# Binding a DUF2336 domain with a minibinder

A site that mixes exposed backbone, hydrophobic patches and charges of both signs poses a problem of balance. A binder must cover the nonpolar surface while compensating every polar group that it takes out of water. The DUF2336 domain-containing protein from Alphaproteobacteria presented such a site to a 64-residue minibinder. Every verdict on binding was a prediction drawn from scoring a modelled interface, so structures and outcomes alike were computed, not measured.

Target sequence: MPRSEILARYRRLRQISKEQHEAVLDIIAQDVLLDWARRLDMTEGKAVVLESDNELTLPEDLAIYLPRLGRSHPLDRYAQVARFALGSDEAIVLAAMRRARFSLWRIERRHPTTGLILRDLLRDEETWLVDEAMEKNAPPGMEMAARLLQPASFAMTARIIVPILPDLMTLPELMAEVFTRAPALRRLQGDVLAGDPRFAIGIYRAAVAAGAMDRVRFKRK

Starting binder: MSREKRVFVTFEDLRRLRKAAKVLSDKEAEELFQEIYGSQKSKKVQKALLNKILARKNDEDPIF

Predicted structure:
């Protein structure tokens, strides 16, 4: 498949993903979002305290994706209301969101046609990612925490990328911080560790504390 | 802790602004944003947050 066709498919799916993430976020109660922000040490009273605009994506991601004891999952509630036609691009993206995988990733190399080959550092698997900005700006060897969707033969980012930058905190230092605050995670590895809700929470809390989200910028024209 | 680098937001106001930005012009949305947040000290974070709210139609990816 030529590069232009891959990018056209990616751009359509990415736009749908943005719309669906926003729609799911709209059905989540504000006090649930505040509770997640509180879990990340981002609150004073009813206010969220931001040192970077990108920090908001952290509690929002947790609210969309992580289970809450005794509560229906927001993606399940959204699916019941949206009722996308079978086989539509909207149904494809929503299904991919419901199967999204959080992990730690490293950029290994460029894909021959489009995008990047990432290694899932917890599952030790390669994944083909399409992301125009990351392809342009992120060097091989760069590490990050991210949630990926697999809506096609390629993956794309869900909503958030947490850069793991050695001048702020190396990957071993990040893991040590996560395990110090959630010691039970030390017994887990691979897919079980990656999928444990406490893992994403720990990563995001450490990212806020280190100011990592200030290193994520949006290009302006 | 420097309060001059911090912006205080509520999810209620953010949801209101995001919904308003879908129907308002960029100028009108900016005026509403300034009504809610304009007294806060960190103009850099305010500007970045406003731009993120207004850029929902532009496919701008993060840069590292």
């Amino acid at each position: 498949m030529p590069r232009s066709e891959i990018l056209a498919r990616y751009r359509r799916l990415r736009q749908i993903s943005k719309e669906q993430h926003e729609a799911v976020l709209d059905i989540i109660a504000q006090d649930v979002l505040l509770d997640w922000a509180r879990r990340l040490d981002m609150t004073e009273g009813k206010a969220v305290v931001l040192e970077s605009d990108n920090e908001l994506t952290l509690p929002e991601d947790l609210a969309i994706y992580l289970p809450r004891l005794g509560r229906s999952h927001p993606l399940d509630r959204y699916a019941q209301v949206a009722r996308f036609a079978l086989g539509s691009d909207e149904a494809i993206v929503l299904a991919a969101m419901r199967r999204a995988r959080f992990s730690l990733w490293r950029i290994e190399r460029r894909h021959p046609t489009t995008g990047l080959i990432l290694r899932d550092l917890l599952r030790d698997e390669e994944t083909w990612l399409v992301d125009e900005a990351m392809e342009k700006n992120a060097p091989p060897g760069m590490e990050m925490a991210a949630r990926l969707l697999q809506p096609a033969s390629f993956a794309m980012t869900a909503r958030i990328i947490v850069p793991i930058l050695p001048d702020l905190m190396t990957l071993p230092e990040l893991m040590a911080e996560v395990f110090t605050r959630a010691p039970a995670l030390r017994r887990l590895q691979g897919d079980v560790l990656a999928g444990d809700p406490r893992f994403a929470i720990g990563i995001y809390r450490a990212a806020v504390a280190a100011g990592a989200m200030d290193r994520v910028r949006f290009k302006r024209k | 802790m420097s309060r001059e680098k911090r912006v205080f937001v509520t999810f209620e106001d953010l949801r209101r602004l995001r919904k308003a930005a879908k129907v308002l012009s960029d100028k009108e949305a900016e005026e509403l944003f300034q009504e809610i947040y304009g007294s806060q000290k960190s103009k850099k974070v305010q500007k970045a947050l406003l731009n993120k709210i207004l850029a929902r139609k532009n496919d701008e990816d993060p840069i590292f």

Each variant was made by substitution in the incumbent, the best binder so far, and compared with it.

## Variant 1: phenylalanine 8 to tyrosine, glutamate 60 to aspartate, phenylalanine 64 to isoleucine

Together these substitutions were neutral by the score. On the binder's strand, Tyr8 lay against target Glu44, Ala47 and Val49, as phenylalanine had. In its tail, the shorter Asp60 exchanged a salt bridge to target Arg220 for contact with Lys219. Ile64 kept target Met142, Ile161 and Pro163 but lost Met134 and Val216.

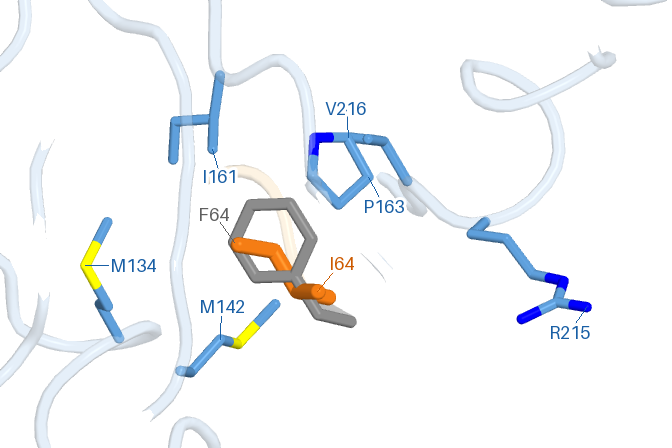
Phenylalanine 64 (gray) to isoleucine (orange), with target residues in blue, including Met134, Met142 and Ile161. Each close-up shows one of several predicted models, with close polar atoms joined by dashes; the text counts only contacts that most of the models share.

## Variant 2: phenylalanine 64 to isoleucine

Alone, this terminal substitution left predicted binding about the same. Isoleucine again gave up target Met134 and Val216, but reached Met144 within the same hydrophobic patch. The patch apparently accepted a branched aliphatic group as readily as a ring.

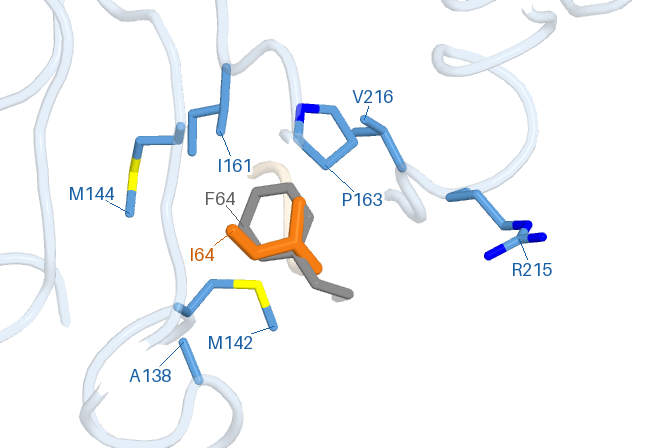
Phenylalanine 64 to isoleucine, beside target Met142, Met144, Ile161 and Pro163.

## Variant 3: lysine 5 to methionine, glutamate 12 to proline, proline 62 to glutamine

The predicted effect was negligible, and the starting binder remained the incumbent. Either residue at binder position 5 only grazed the target, and helical Pro12 kept glutamate's contact with target Gln30. Gln62 retained target Phe218 and added packing against Ile160, Ile161 and Val216, with a hydrogen bond to the Ile161 backbone. The extra contacts brought no net advantage.

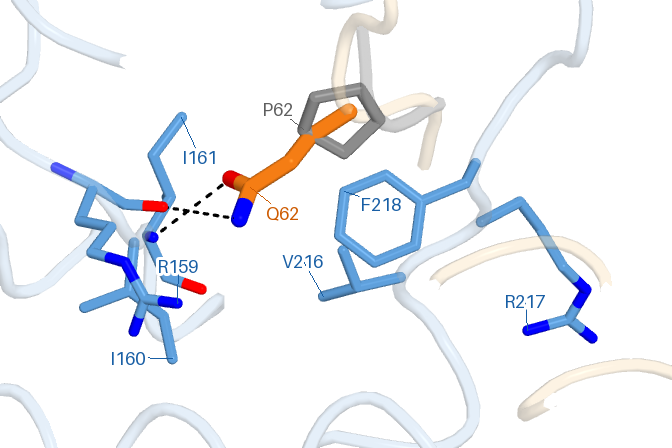
Proline 62 to glutamine, near target Ile160, Ile161, Val216 and Phe218.

## Variant 4: phenylalanine 11 to methionine

This substitution in the binder's first helix was inferior by the score. Phe11 had nestled among target Gln30, Leu33, Leu34, Val48 and Leu56. A flexible methionine may have filled that largely nonpolar pocket less well than a rigid ring, but the variant could not be placed reliably, so its contacts remained unknown.

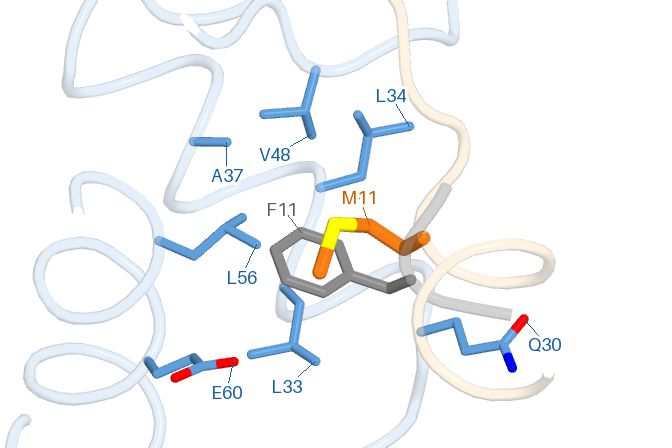
Phenylalanine 11 to methionine, with target Leu33, Leu34, Val48 and Leu56.

## Variant 5: valine 7 to leucine

The predicted effect of this strand substitution was strongly positive, and Leu7 was carried forward. Like valine, leucine made a main-chain hydrogen bond to the backbone of target Leu50. Away in the binder's tail, Glu60 gained a hydrogen bond to the backbone of target Lys221, and Asp61 gained one to target Tyr10 while leaving Ala133. The local contacts did not explain so large a gain.

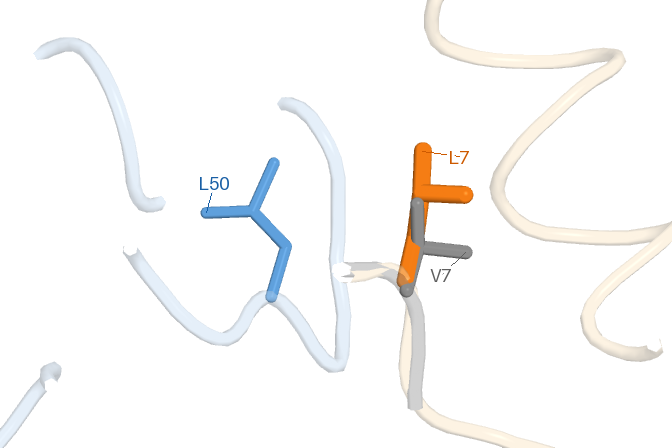
Valine 7 to leucine, beside target Leu50.

## Variant 6: aspartate 59 to glycine, phenylalanine 64 to isoleucine

This pair of tail substitutions scored about level with the new incumbent. Gly59 replaced a salt bridge to target Lys18 with a backbone hydrogen bond, while binder Asp61 picked up a bridge to that lysine, perhaps compensating. Ile64 kept only target Met142 and Ile161 from the ring's broader footprint.

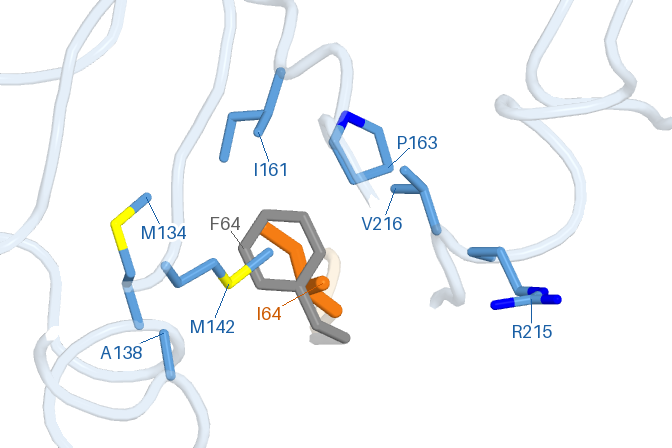
Phenylalanine 64 to isoleucine, among target Met134, Met142, Ile161 and Val216.

## Variant 7: aspartate 59 to glycine

Glycine alone made no appreciable difference to the score and was not retained. The salt bridge to target Lys18 disappeared, as did contacts from binder Glu60 to target Lys219, Arg220 and Lys221. These interactions seemed dispensable, as polar contacts in competition with water often are.

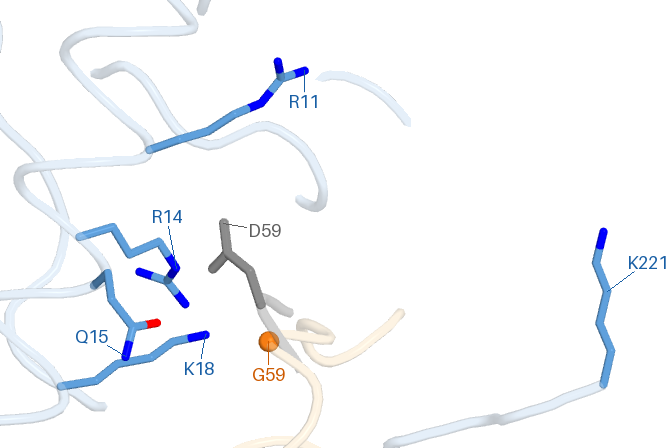
Aspartate 59 to glycine, near target Gln15, Lys18 and Lys221.

## Variant 8: arginine 18 to tyrosine, proline 62 to glutamate, isoleucine 63 to glutamate

The combination had a negative predicted effect. In the binder's first helix, Arg18 had paired with target Glu60, whereas tyrosine found no lasting partner. Glu62 merely brushed target Phe218, on which proline had rested. Glu63 lost isoleucine's packing and its backbone bond to target Arg217, gaining a salt bridge to Arg14 but approaching the like-charged Asp131. Any of these changes could have been responsible.

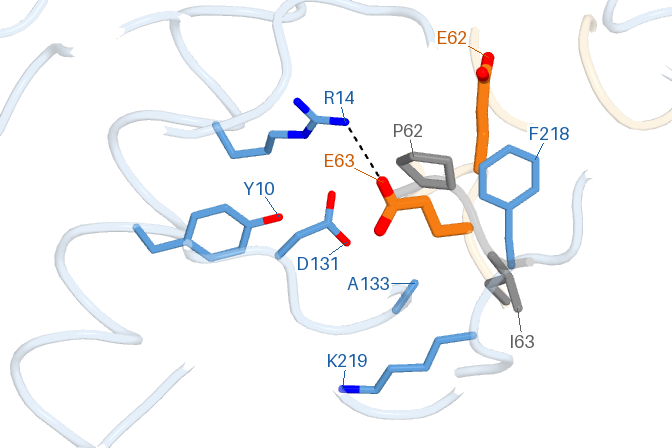
Isoleucine 63 and proline 62, each to glutamate, with the old binder overlaid on the new pose near target Arg14, Asp131 and Phe218.

## Variant 9: arginine 6 to methionine, phenylalanine 64 to isoleucine

Superior by the score, this variant became the incumbent with both substitutions. Just before the binder's strand, Met6 kept arginine's packing against target Val49 and Glu51 without its salt bridge to Glu44. Ile64 traded target Met134 and Val216 for Met144, and binder Asn58 and Asp61 gained polar contacts with target Lys18. Isoleucine had been neutral in an earlier background and methionine was never tested alone, so the gain could be assigned only to the pair.

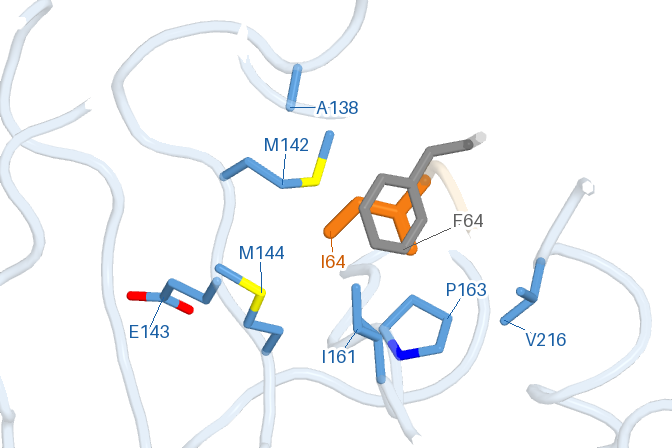
Phenylalanine 64 to isoleucine, with target Met142, Met144, Ile161 and Pro163.

## Variant 10: leucine 49 to valine, lysine 52 to leucine

These substitutions in the binder's third helix were far inferior by the score. The shorter Val49 largely withdrew from target Asp53. Lys52 had formed a salt bridge to that aspartate and a hydrogen bond to target Asn54, whereas leucine offered only packing against Asp53 and Phe218. Covering a carboxylate without a polar partner was plausibly costly, although binder Arg18 also switched partners and binder Lys22 lost its bridge to target Glu22.

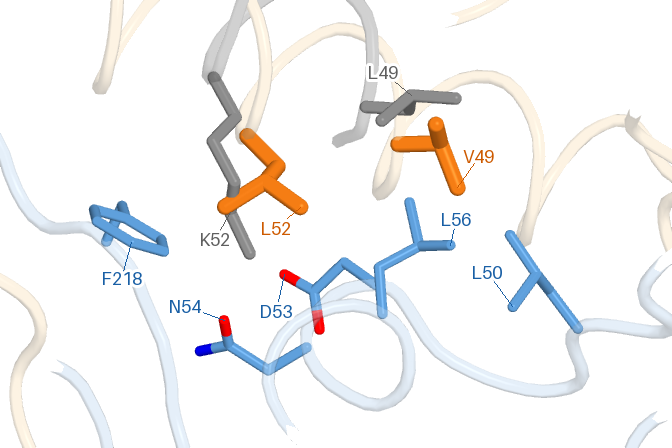
Lysine 52 to leucine and leucine 49 to valine, near target Leu50, Asp53, Asn54 and Phe218.

## Variant 11: arginine 3 to glutamate, lysine 52 to histidine

Here the predicted effect was negative. Charge reversal near the binder's amino terminus removed the salt bridge from Arg3 to target Glu44. His52 stayed against target Phe218, but replaced lysine's bridge to Asp53 with a hydrogen bond and lost the bond to Asn54. The two effects could not be separated.

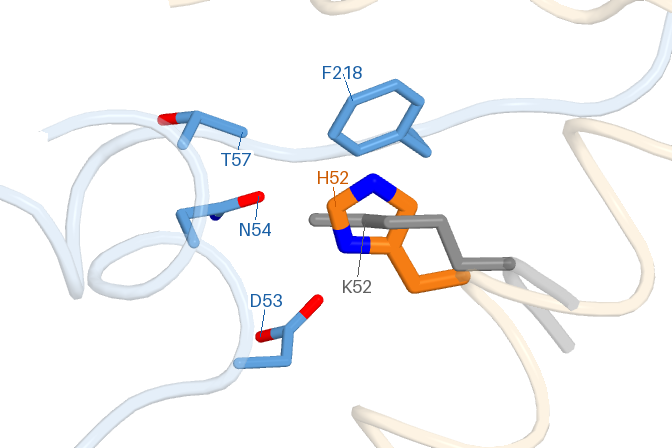
Lysine 52 to histidine, beside target Asp53, Asn54 and Phe218.

## Variant 12: arginine 15 to isoleucine

The score was essentially indifferent to this first-helix substitution, and arginine stayed. Arg15 had hydrogen-bonded to the backbone of target Leu25 and Ile28 and touched Asp26, while isoleucine simply leaned on Gln30. Those bonds may have done little more than repay the cost of desolvating arginine.

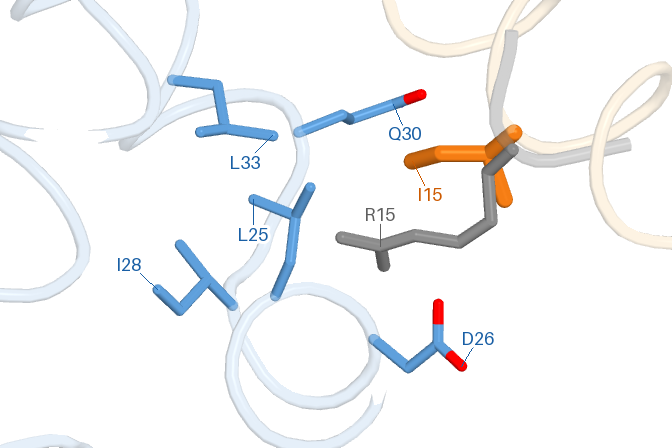
Arginine 15 to isoleucine, near target Leu25, Asp26, Ile28 and Gln30.

## Variant 13: arginine 18 to alanine, aspartate 59 to glutamine

By the score, this pair was inferior. Ala18 lost the salt bridge to target Glu60 and made no stable contact instead. Gln59 exchanged a backbone bond with target Lys221 for one to Lys18 and packing against Gln15. Binder Lys52 also lost its bridge to target Asp53. Since position 59 had tolerated glycine, removal of Arg18 was the likelier cause, though unproven.

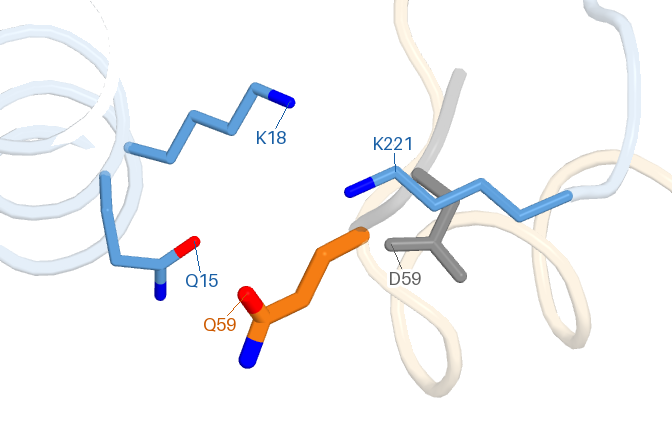
Aspartate 59 to glutamine, with target Gln15, Lys18 and Lys221.

## Variant 14: phenylalanine 8 to tyrosine, glutamate 12 to glutamine

A negative predicted effect followed these conservative substitutions. Tyr8 preserved the ring's contacts with target Glu44, Ala47 and Val49, while Gln12 drew back from target Gln30. In the distant tail, binder Asp61 lost a backbone bond to target Lys219 and neared the like-charged Asp131. No single change clearly explained the result.

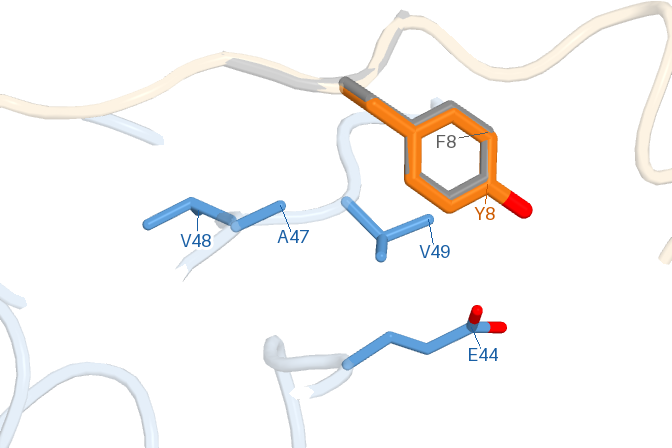
Phenylalanine 8 to tyrosine, beside target Glu44, Ala47 and Val49.

## Variant 15: valine 45 to asparagine, isoleucine 63 to alanine

The incumbent was superior to this variant by the score. In the third helix, Asn45 replaced valine's packing against target Ser52 with a hydrogen bond to the Glu51 backbone. Ala63 kept its main-chain bond to target Arg217 and contact with Ala133, but lost packing against Asn137, Arg217 and Lys219. Both substitutions removed nonpolar bulk, which the hydrogen bonds apparently could not replace.

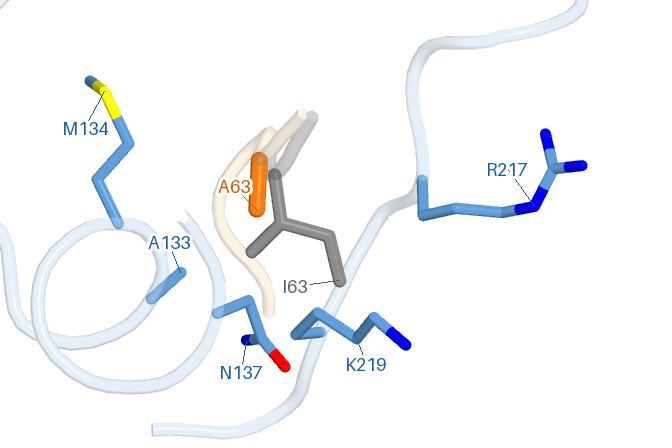
Isoleucine 63 to alanine, among target Ala133, Asn137, Arg217 and Lys219.

## Variant 16: leucine 7 to valine, phenylalanine 11 to isoleucine, arginine 56 to glutamine

The predicted effect was strongly negative. Ile11 still reached target Gln30 and Leu33, but no longer Leu34, Val48, Leu56 or Pro59. Val7 kept the backbone bond to target Leu50 while reversing an earlier favorable substitution. Position 56, in the binder's third helix, hardly engaged the target in either form. An underfilled pocket and the loss of Leu7 probably both contributed.

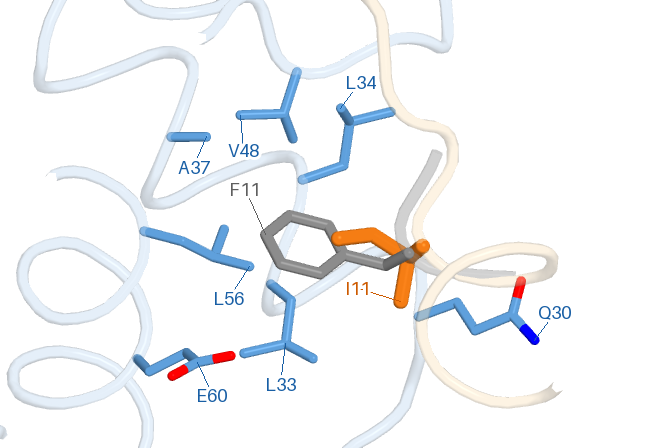
Phenylalanine 11 to isoleucine, with target Gln30, Leu33, Leu34, Val48 and Leu56.

## Variant 17: arginine 3 to glycine, phenylalanine 8 to methionine, lysine 52 to tyrosine

This combination proved far inferior by the score. Gly3 lost the salt bridge to target Glu44, and Met8 lost contact with that same residue. Tyr52 spread across target Asp53, Leu56, Thr57 and Phe218 and hydrogen-bonded to target Glu60, but abandoned lysine's polar bonds to Asp53 and Asn54. As with leucine, an unsatisfied aspartate was a possible cause, though not an isolated one.

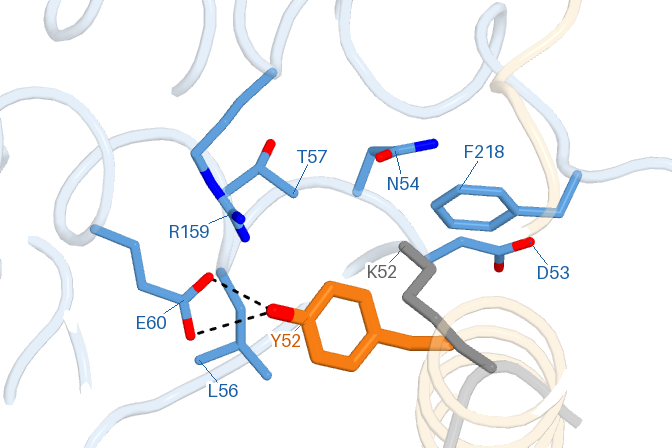
Lysine 52 to tyrosine, near target Asp53, Leu56, Thr57, Glu60 and Phe218.

## Variant 18: methionine 6 to arginine, lysine 52 to histidine, aspartate 59 to glycine

The predicted effect was positive, and all three substitutions were kept. Arg6 restored its salt bridge to target Glu44 as binder Arg3 let go. His52 traded lysine's salt bridge for a hydrogen bond to target Asp53 and lay against Asn54 and Phe218. Gly59 moved its backbone bond from target Lys221 to Lys18, and binder Arg18 switched from target Glu60 to Glu22 and Asp26. None of the three residues had shown a benefit before, suggesting that their value depended on context.

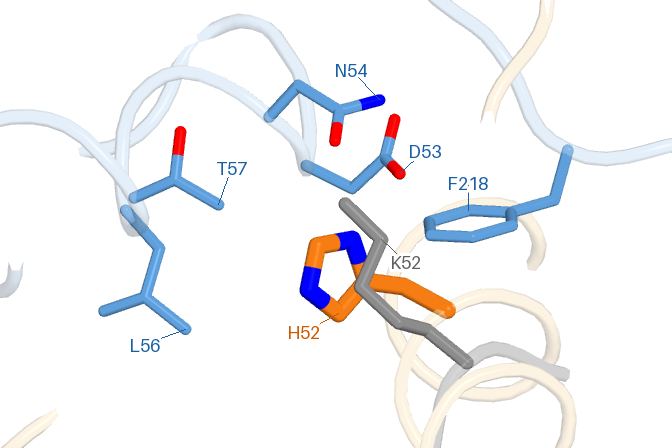
Lysine 52 to histidine, with target Asp53, Asn54, Thr57 and Phe218.

## The resulting binder

Variant 18 was the best overall, far superior to the start by the score and with a confidently modelled interface. Its net substitutions were valine 7 to leucine, lysine 52 to histidine, aspartate 59 to glycine and phenylalanine 64 to isoleucine.

Final binder: MSREKRLFVTFEDLRRLRKAAKVLSDKEAEELFQEIYGSQKSKKVQKALLNHILARKNGEDPII

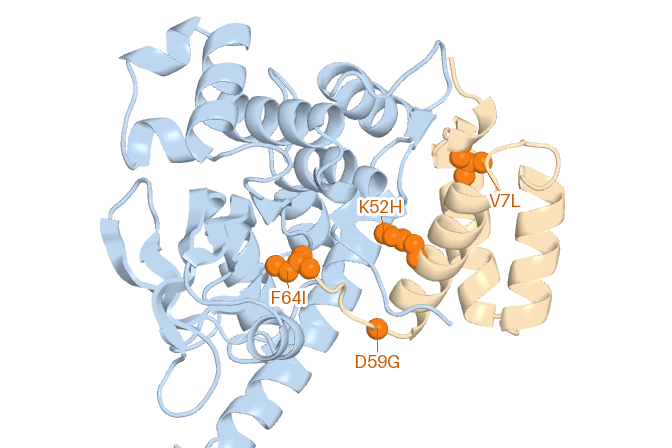
The final complex, with the target pale blue, the binder pale orange and side chains that differ from the start as orange spheres.

## What the target asked of a binder

The predictions favored a binder strand whose positions 7 and 9 paired with the backbone of target Leu50 and Val48, with leucine preferred to valine at 7 and phenylalanine retained at 8. They also favored Phe11 in the pocket around target Leu33, Leu34 and Leu56, where variants bearing methionine or isoleucine fared worse.

Against the target's acidic surface, the better-scoring binders kept Arg18 and carried lysine or histidine at 52, each able to form a polar bond with target Asp53. In the tail, they kept Ile63 alongside target Arg217 and either phenylalanine or isoleucine at 64 against target Met142 and Ile161. Binder positions 15 and 59 tolerated the loss of charge.

The predictions argued against leucine or tyrosine at binder position 52, alanine or glutamate at 63, and removal of Arg18, although all of that evidence came from combined substitutions. Overall, they favored filled hydrophobic pockets and polar partners for covered charges over a mere abundance of contacts.